# A minibinder against an aromatic face of a nucleotidyl transferase domain

The site on this bacterial polymerase nucleotidyl transferase domain-containing protein posed a mixed chemical problem: covering tryptophan, tyrosine and methionine side chains while satisfying the polar groups around them. All structures and binding outcomes here were computed, and none was tested experimentally.

Target: MEGLEKVVQELRVNSIEGEIWIDGSFVTEKMNPEDVDLVLRIAAQFYENATQTRREAVNWLASNLRNTHLCHSYYFMEWPEDHTNYWVGQYMYNYWMRQFGFSRSNEMKGIPVVVL

Starting binder: EEYRYELTLRDLDDDDEVEFETDDEEELLSILENFLSFFAQILRMDDDEYEEVERLARRGVRSGRAEIEFDEDDDGRIRVRQ

Computed backbone of the complex, before any changes:
């Protein structure tokens, strides 16, 4: 029921900076605890400069929290425009925008965001 | 060509591709690692499967030319060609 809140709190306790995009039945105003999809958007520089503890928190997020938190959770990184990996970051952004920003009937929808 | 290393990433769903050419092997390995990590998450690859794909991809890049094909759908596949 409140697995999402526990995930957010765990990230905040570890001082993770970024955005959490949220999708699933929760977005449609239903209280459905079965499935919540979330993705953490994080700056690559933050991840690369992070302590081991912070990196482990991000990796934990991607470790499959369905059974413990009822969440399908992921993360992706973004790079500044002049970085070698900029295009990779843009590819990841567009992938998640397609997944979260459109319904199954291909209608645009809003994306709830929790800023960390 | 003038560049020592080439990396091609091909998305089999869209038939889209992007090419990277550079004299810096470490730049290509960085791009490769970030793409592989992304797809490992999406496909929920286990450690053994990820290690095998990563090993093949790194070998391809070090040979001077690599082509990586990936499929975002149910079949989820990453292939490395030289």
């Amino acid at each position: 029921m409140e697995g999402l809140e526990k995930v957010v709190q765990e990230l905040r306790v570890n001082s993770i900076e970024g955005e959490i995009w949220i999708d699933g039945s929760f977005v449609t105003e239903k209280m459905n605890p079965e499935d919540v999809d979330l993705v953490l958007r994080i700056a690559a520089q933050f991840y690369e400069n992070a302590t081991q503890t912070r990196r482990e928190a991000v990796n934990w997020l991607a470790s499959n929290l369905r059974n413990t938190h009822l969440c399908h959770s992921y993360y992706f990184m973004e790079w500044p425009e002049d970085h070698t990996n900029y295009w990779v970051g843009q590819y990841m952004y567009n992938y998640w925008m397609r997944q979260f920003g459109f319904s199954r009937s291909n209608e645009m929808k809003g994306i709830p965001v929790v800023v960390l | 060509e003038e560049y020592r290393y080439e990396l091609t990433l091909r998305d089999l769903d869209d038939d889209d591709e992007v090419e990277f050419e550079t004299d810096d092997e470490e730049e290509l390995l960085s791009i490769l690692e970030n793409f592989l990590s992304f797809f490992a998450q999406i496909l929920r690859m286990d450690d053994d499967e990820y290690e095998e794909v990563e090993r093949l991809a790194r070998r391809g890049v070090r040979s001077g030319r690599a082509e990586i094909e990936f499929d975002e759908d149910d079949d989820g596949r990453i292939r490395v060609r030289q």

The binder's first helix lay across the target's helical W87, V88, Y91, M92, Y95 and W96, reaching the loop at T84 and N85 and the strand at Y74 and Y75. Every edit below was to the binder.

## The binder's sheet and main helix

Against the target, the D11->A form was predicted to perform on a par with the current lead, the starting design. D11, in the first strand, had only grazed target Y91, and alanine made no lasting contact, suggesting the carboxylate contributed little.

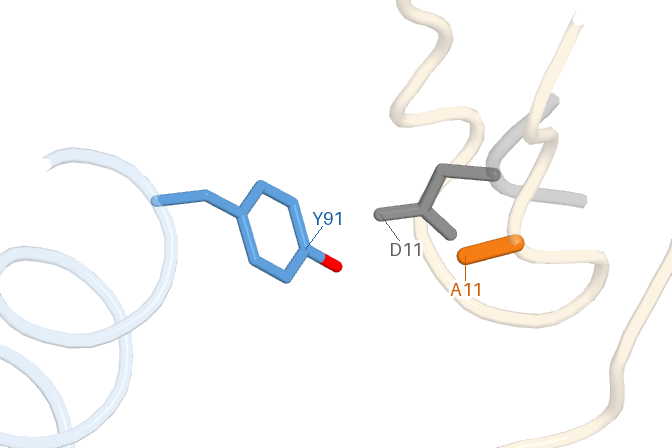
D11->A near target Y91, with the old side chain gray, the new one orange and target residues blue. Throughout, dashed lines are the polar contacts of just the one model drawn; the text goes by what most predictions agree on, which may be fewer bonds.

Together, F38->I, R44->A and F70->Y made predicted binding much weaker. Helical F38 had lain against target Y91, M92, Y95 and W96, loop residue R44 had hydrogen-bonded to the target backbone at A62 and S73, and strand residue F70 had brushed Y91. No reliable pose emerged, and the cause could not be isolated.

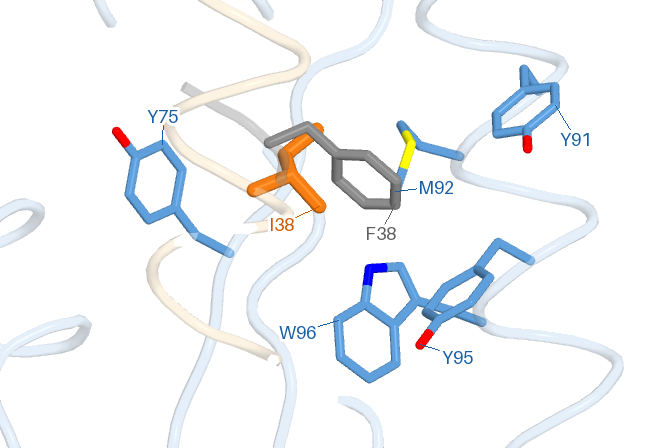
F38->I with target Y75, Y91, M92, Y95 and W96.

With N34->D, the binder was modeled to bind more loosely. This helical asparagine had touched target W79 and hydrogen-bonded to N85, whereas the aspartate variant could not be placed confidently. Exchanging a hydrogen-bond donor for a negative charge probably suited this partly aromatic spot poorly.

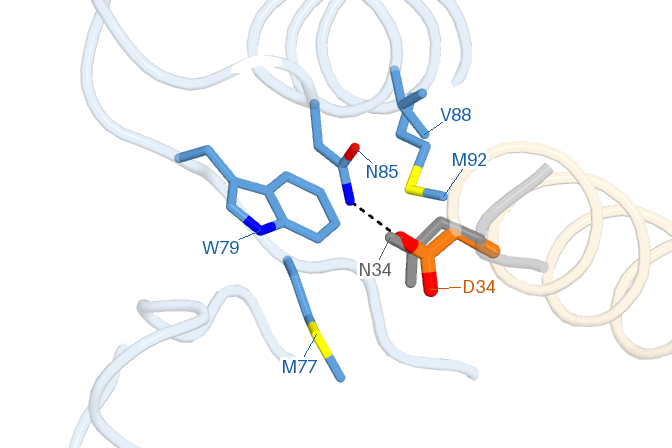
N34->D with target M77, W79, N85, V88 and M92.

The N34->T, Q41->Y and E72->D variant looked computationally like a worse binder than the current lead. Besides replacing N34, it removed helical Q41's hydrogen bond to the target's Y75 backbone and shortened E72, a loop residue touching target Y95. Its pose was too uncertain to apportion blame.

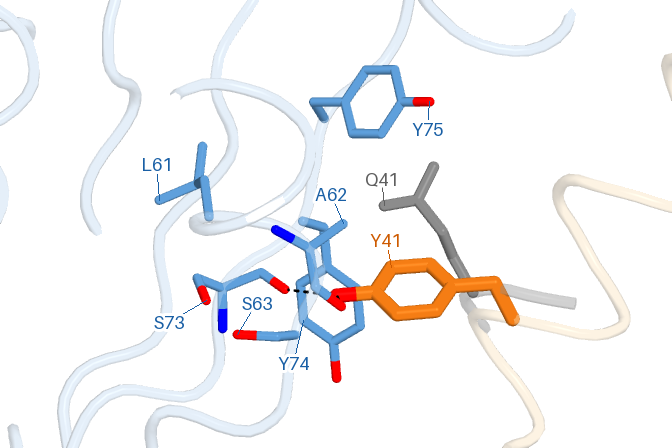
Q41->Y with target L61, A62, S63, S73, Y74 and Y75.

## Around target W87 and T84

With V18->A, the current lead was predicted to be outperformed, and the edit was kept. Valine in the second strand had touched target W87, but alanine held no steady contact, and binder R44 lost its backbone hydrogen bonds too. These contacts did not explain the gain.

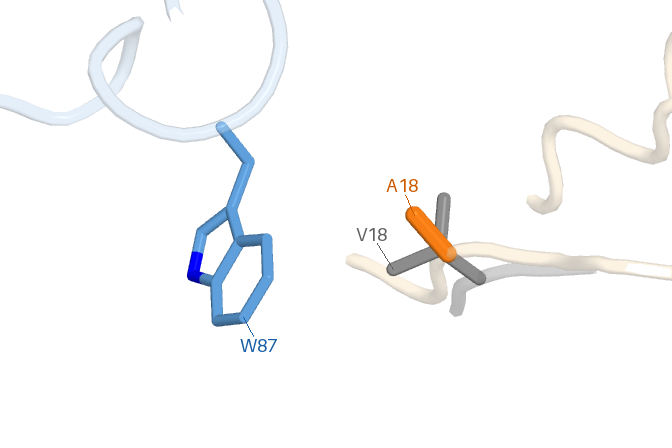
V18->A beside target W87.

For E27->K, I31->L and F70->M, predicted binding went downward. On the helix, lysine rested on target T84 and leucine shifted from T84 to N85 and V88, while methionine lost F70's contact with target Y91. Binder R44 regained its hydrogen bonds, but N34 lost its own to target N85, a possible cost.

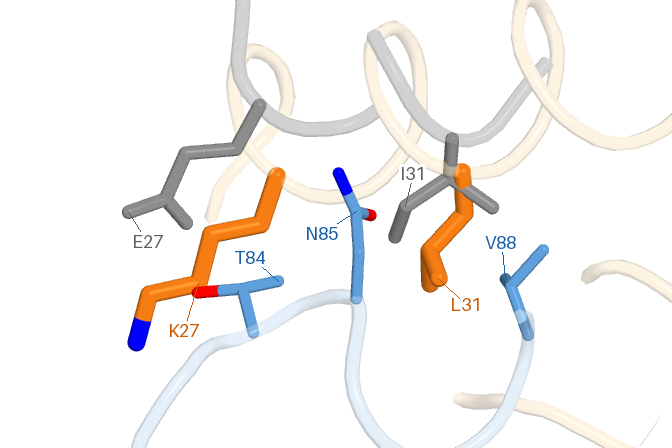
I31->L and E27->K with target T84, N85 and V88.

## The target's aromatic patch and its rim

The I31->L, F38->T and Q41->Y form was predicted to perform far worse than the current lead, with no dependable pose. Small, polar threonine would cover less of the target's aromatics than F38, and tyrosine lacked Q41's amide, though neither effect was tested alone.

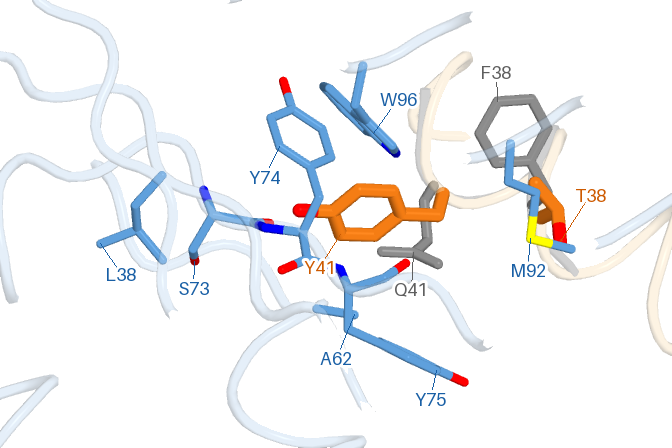
Q41->Y and F38->T, laid onto the earlier design's pose, with target L38, A62, S73, Y74, Y75, M92 and W96.

N34->M, F38->L and E72->Q made computed binding much weaker. In the current lead, E72 hydrogen-bonded to target Y91 and formed a salt bridge with R98. The variant removed that charge, N34's amide and F38's ring at once, and found no convincing placement.

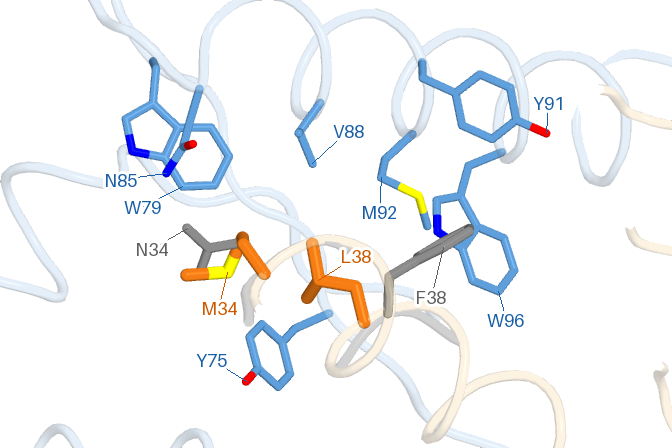
F38->L and N34->M with target Y75, W79, N85, V88, Y91, M92 and W96.

Carrying N34->D, Q41->Y and E72->A, the binder was expected to bind far more loosely. The replaced side chains had hydrogen-bonded to target N85, Y75 and Y91, respectively, and the pose was again unresolved. N34->D had hurt alone, so it plausibly contributed.

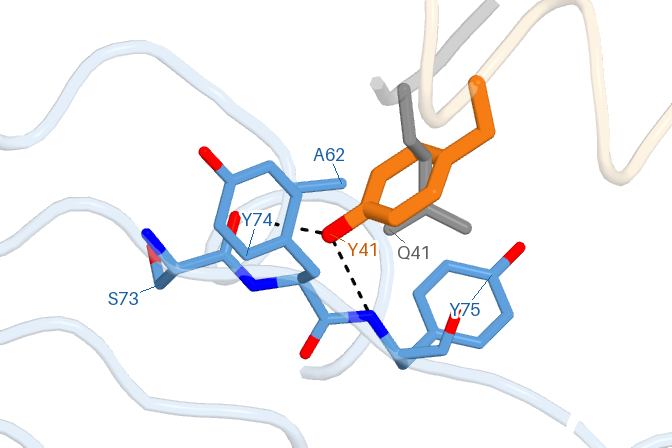
Q41->Y with target A62, S73, Y74 and Y75.

The F35->I, F38->M and E72->I variant looked neither better nor worse in the models and was not adopted. Helical I35 kept F35's contacts with target V88 and Y91, M38 held target M92 while turning toward Y75 and F76, and I72 gave up the glutamate's interactions. New contacts from binder L9 and A18 to target Y91 may have compensated.

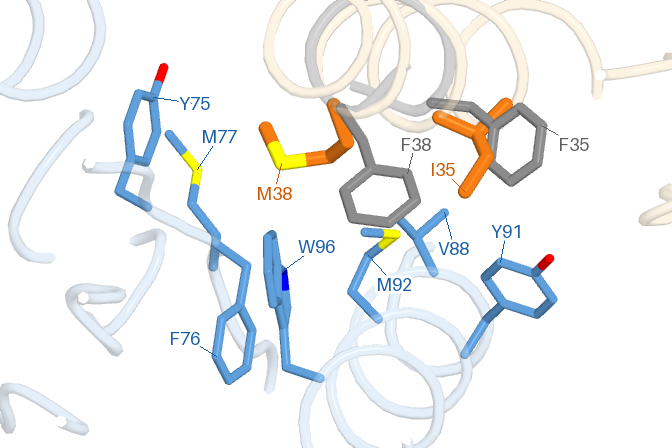
F38->M and F35->I with target Y75, F76, M77, V88, Y91, M92 and W96.

With S30->D, the current lead was predicted to be matched, so it stayed. Aspartate preserved this helical position's hydrogen bond to target N85, and a nearby like charge, E48, brought no evident penalty.

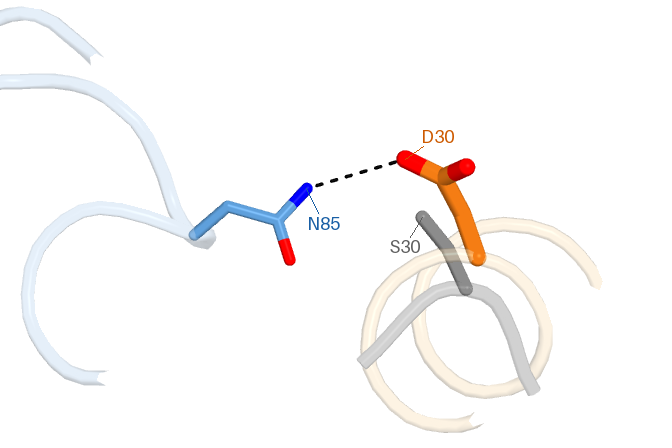
S30->D beside target N85.

The predicted direction for I31->V, S37->K and I42->M, all helical, was downward. Valine left target T84 for W87 and V88, lysine lost serine's faint touch on Y75, and methionine added Y74 to isoleucine's partners, Y95 and W96. Binder E72 lost its hydrogen bond to target Y91, which may have outweighed the added packing.

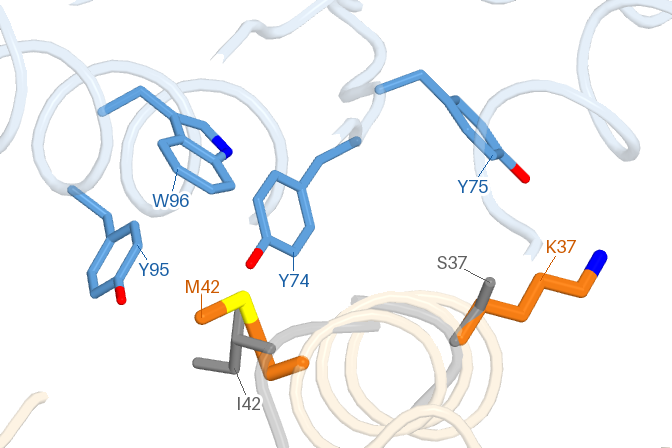
I42->M and S37->K with target Y74, Y75, Y95 and W96.

## Binder positions 38 and 41

The D11->N, F38->L and Q41->T form was predicted to perform better and became the current lead. N11 merely grazed target Y91, to which D11 had by then been hydrogen-bonding. Leucine touched target Y75 and M92, and threonine traded the Y75 backbone bond for contact with Y74. Binder F35 and F39 both reached target M92, perhaps making up for the missing ring.

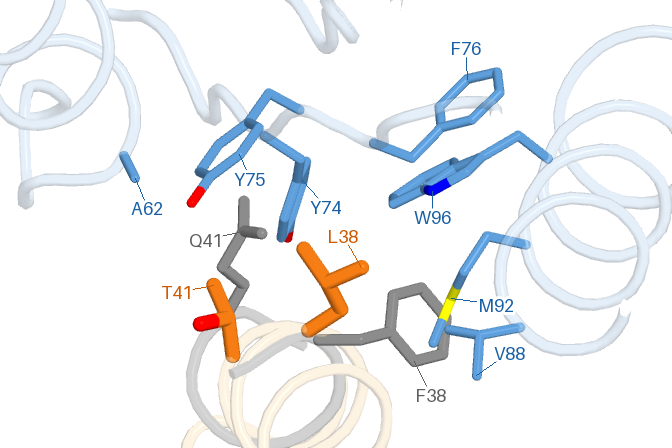
F38->L and Q41->T with target A62, Y74, Y75, F76, V88, M92 and W96.

T22->S, L38->F and T41->Q made predicted binding stronger and were carried forward. Phenylalanine again spanned target Y91, M92, Y95 and W96, and glutamine recovered the Y75 backbone bond. Position 22, in the second strand, held no steady target contact either way. With 38 and 41 restored, the net advance over the V18->A design came from D11->N, T22->S or both, for reasons the contacts left unclear.

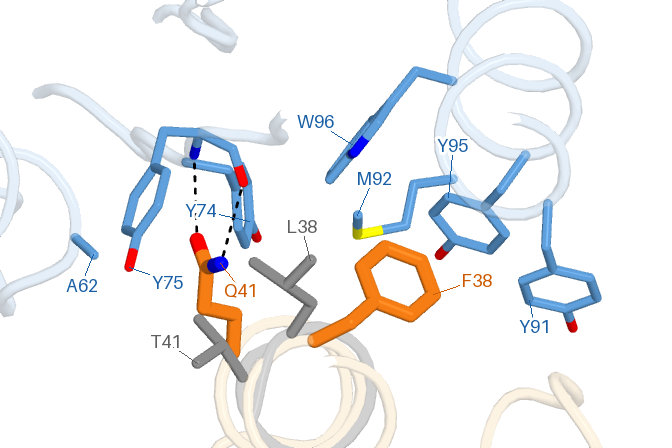
L38->F and T41->Q with target A62, Y74, Y75, Y91, M92, Y95 and W96.

## The flanks at target R98 and T84

With F20->M, S37->N and E72->R, the binder was modeled to bind more loosely. N37 gained a hydrogen bond to target Y75, but methionine lost the second strand's F20 contact with W87, and arginine lost E72's hold on Y91, Y95 and R98. Repulsion from target R98 was a plausible contributor.

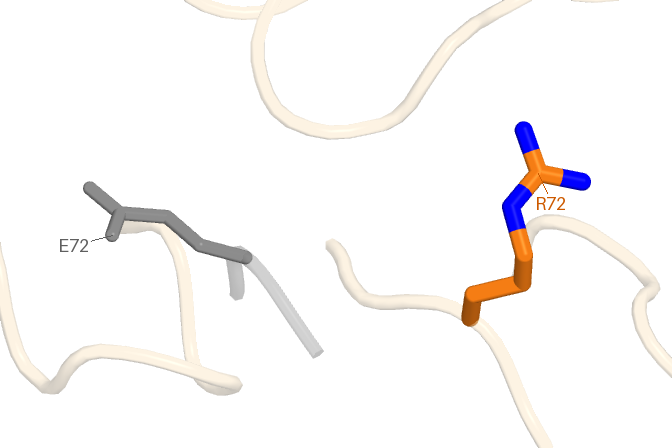
E72->R, with the old binder laid onto the new pose and no target residue close enough to draw.

The A18->V, I31->Q and E72->R variant looked like a far worse binder by prediction. Valine touched target Y91 as well as W87, and glutamine hydrogen-bonded to the T84 backbone. However, arginine again found no steady partner, and binder N34 lost its bond to target N85.

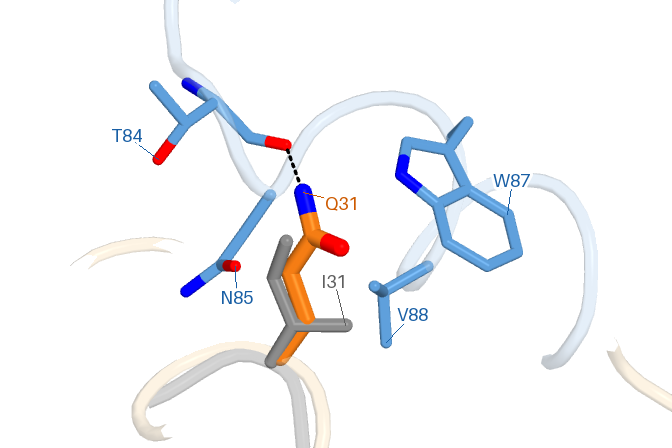
I31->Q with target T84, N85, W87 and V88.

With I31->Q alone, the current lead was predicted to remain much the better binder. Isoleucine had rested on target T84, whereas glutamine bonded to its backbone and touched V88. Binder N34 lost target N85, and binder L9 and A18 lost W87, suggesting that the new hydrogen bond came at the expense of the surrounding fit.

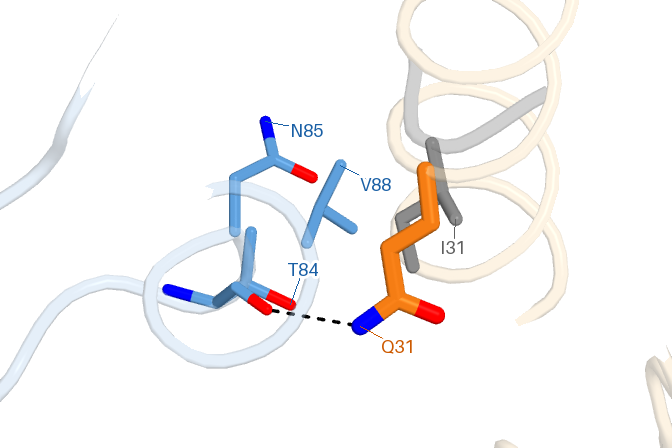
I31->Q with target T84, N85 and V88.

For N11->F, I42->M and E72->R, predicted binding went sharply downward. Phenylalanine settled against target Y91, but methionine kept Y95 without W96, and arginine forfeited the R98 salt bridge. Binder L9, A18 and F35 also left target W87, so the damage may have been spread widely.

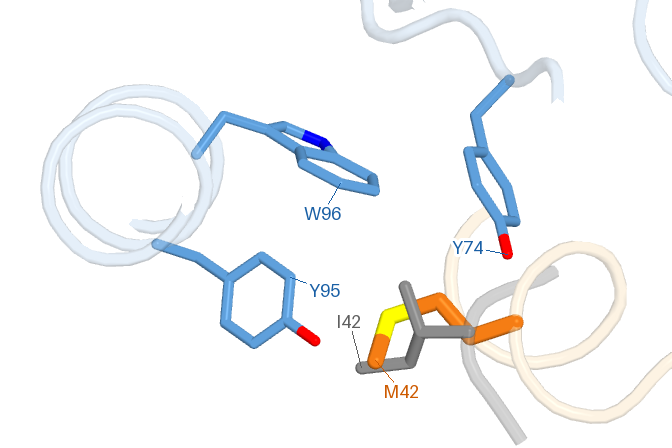
I42->M with target Y74, Y95 and W96.

## What the target wanted

The best design carried D11->N, V18->A and T22->S. It had a confidently modeled interface and was predicted to bind far better than the start.

Final binder: EEYRYELTLRNLDDDDEAEFESDDEEELLSILENFLSFFAQILRMDDDEYEEVERLARRGVRSGRAEIEFDEDDDGRIRVRQ

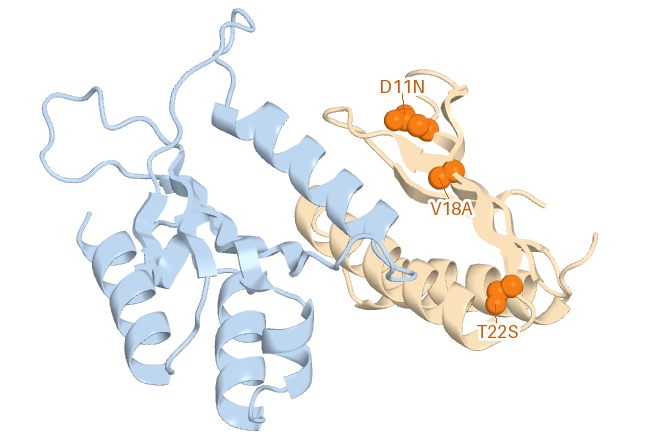
The final complex, with the target pale blue, the binder pale orange and side chains that differ from the start as orange spheres.

The predictions favored a hydrophobic binder core, with F35, F38, F39 and I42 covering the target helix from W87 to W96, supported by L9, F20 and F70. Leucine or methionine could serve at 38 in some combinations. Alanine was preferred to valine at 18, and isoleucine to glutamine at 31.

At the rim, they favored neutral amides, with binder N34 facing target N85 and binder Q41 facing the Y75 backbone, plus acidic E72 facing target R98. The last two were replaceable alongside other edits, and position 30 accepted serine or aspartate.

The clearest things to avoid were binder D34 and Q31, each unfavorable alone. Binder Y41, R72, L31 and M42 appeared only in losing combinations, so the case against them was less direct. Extra contacts did not by themselves signal better predicted binding, especially when existing hydrogen bonds were lost.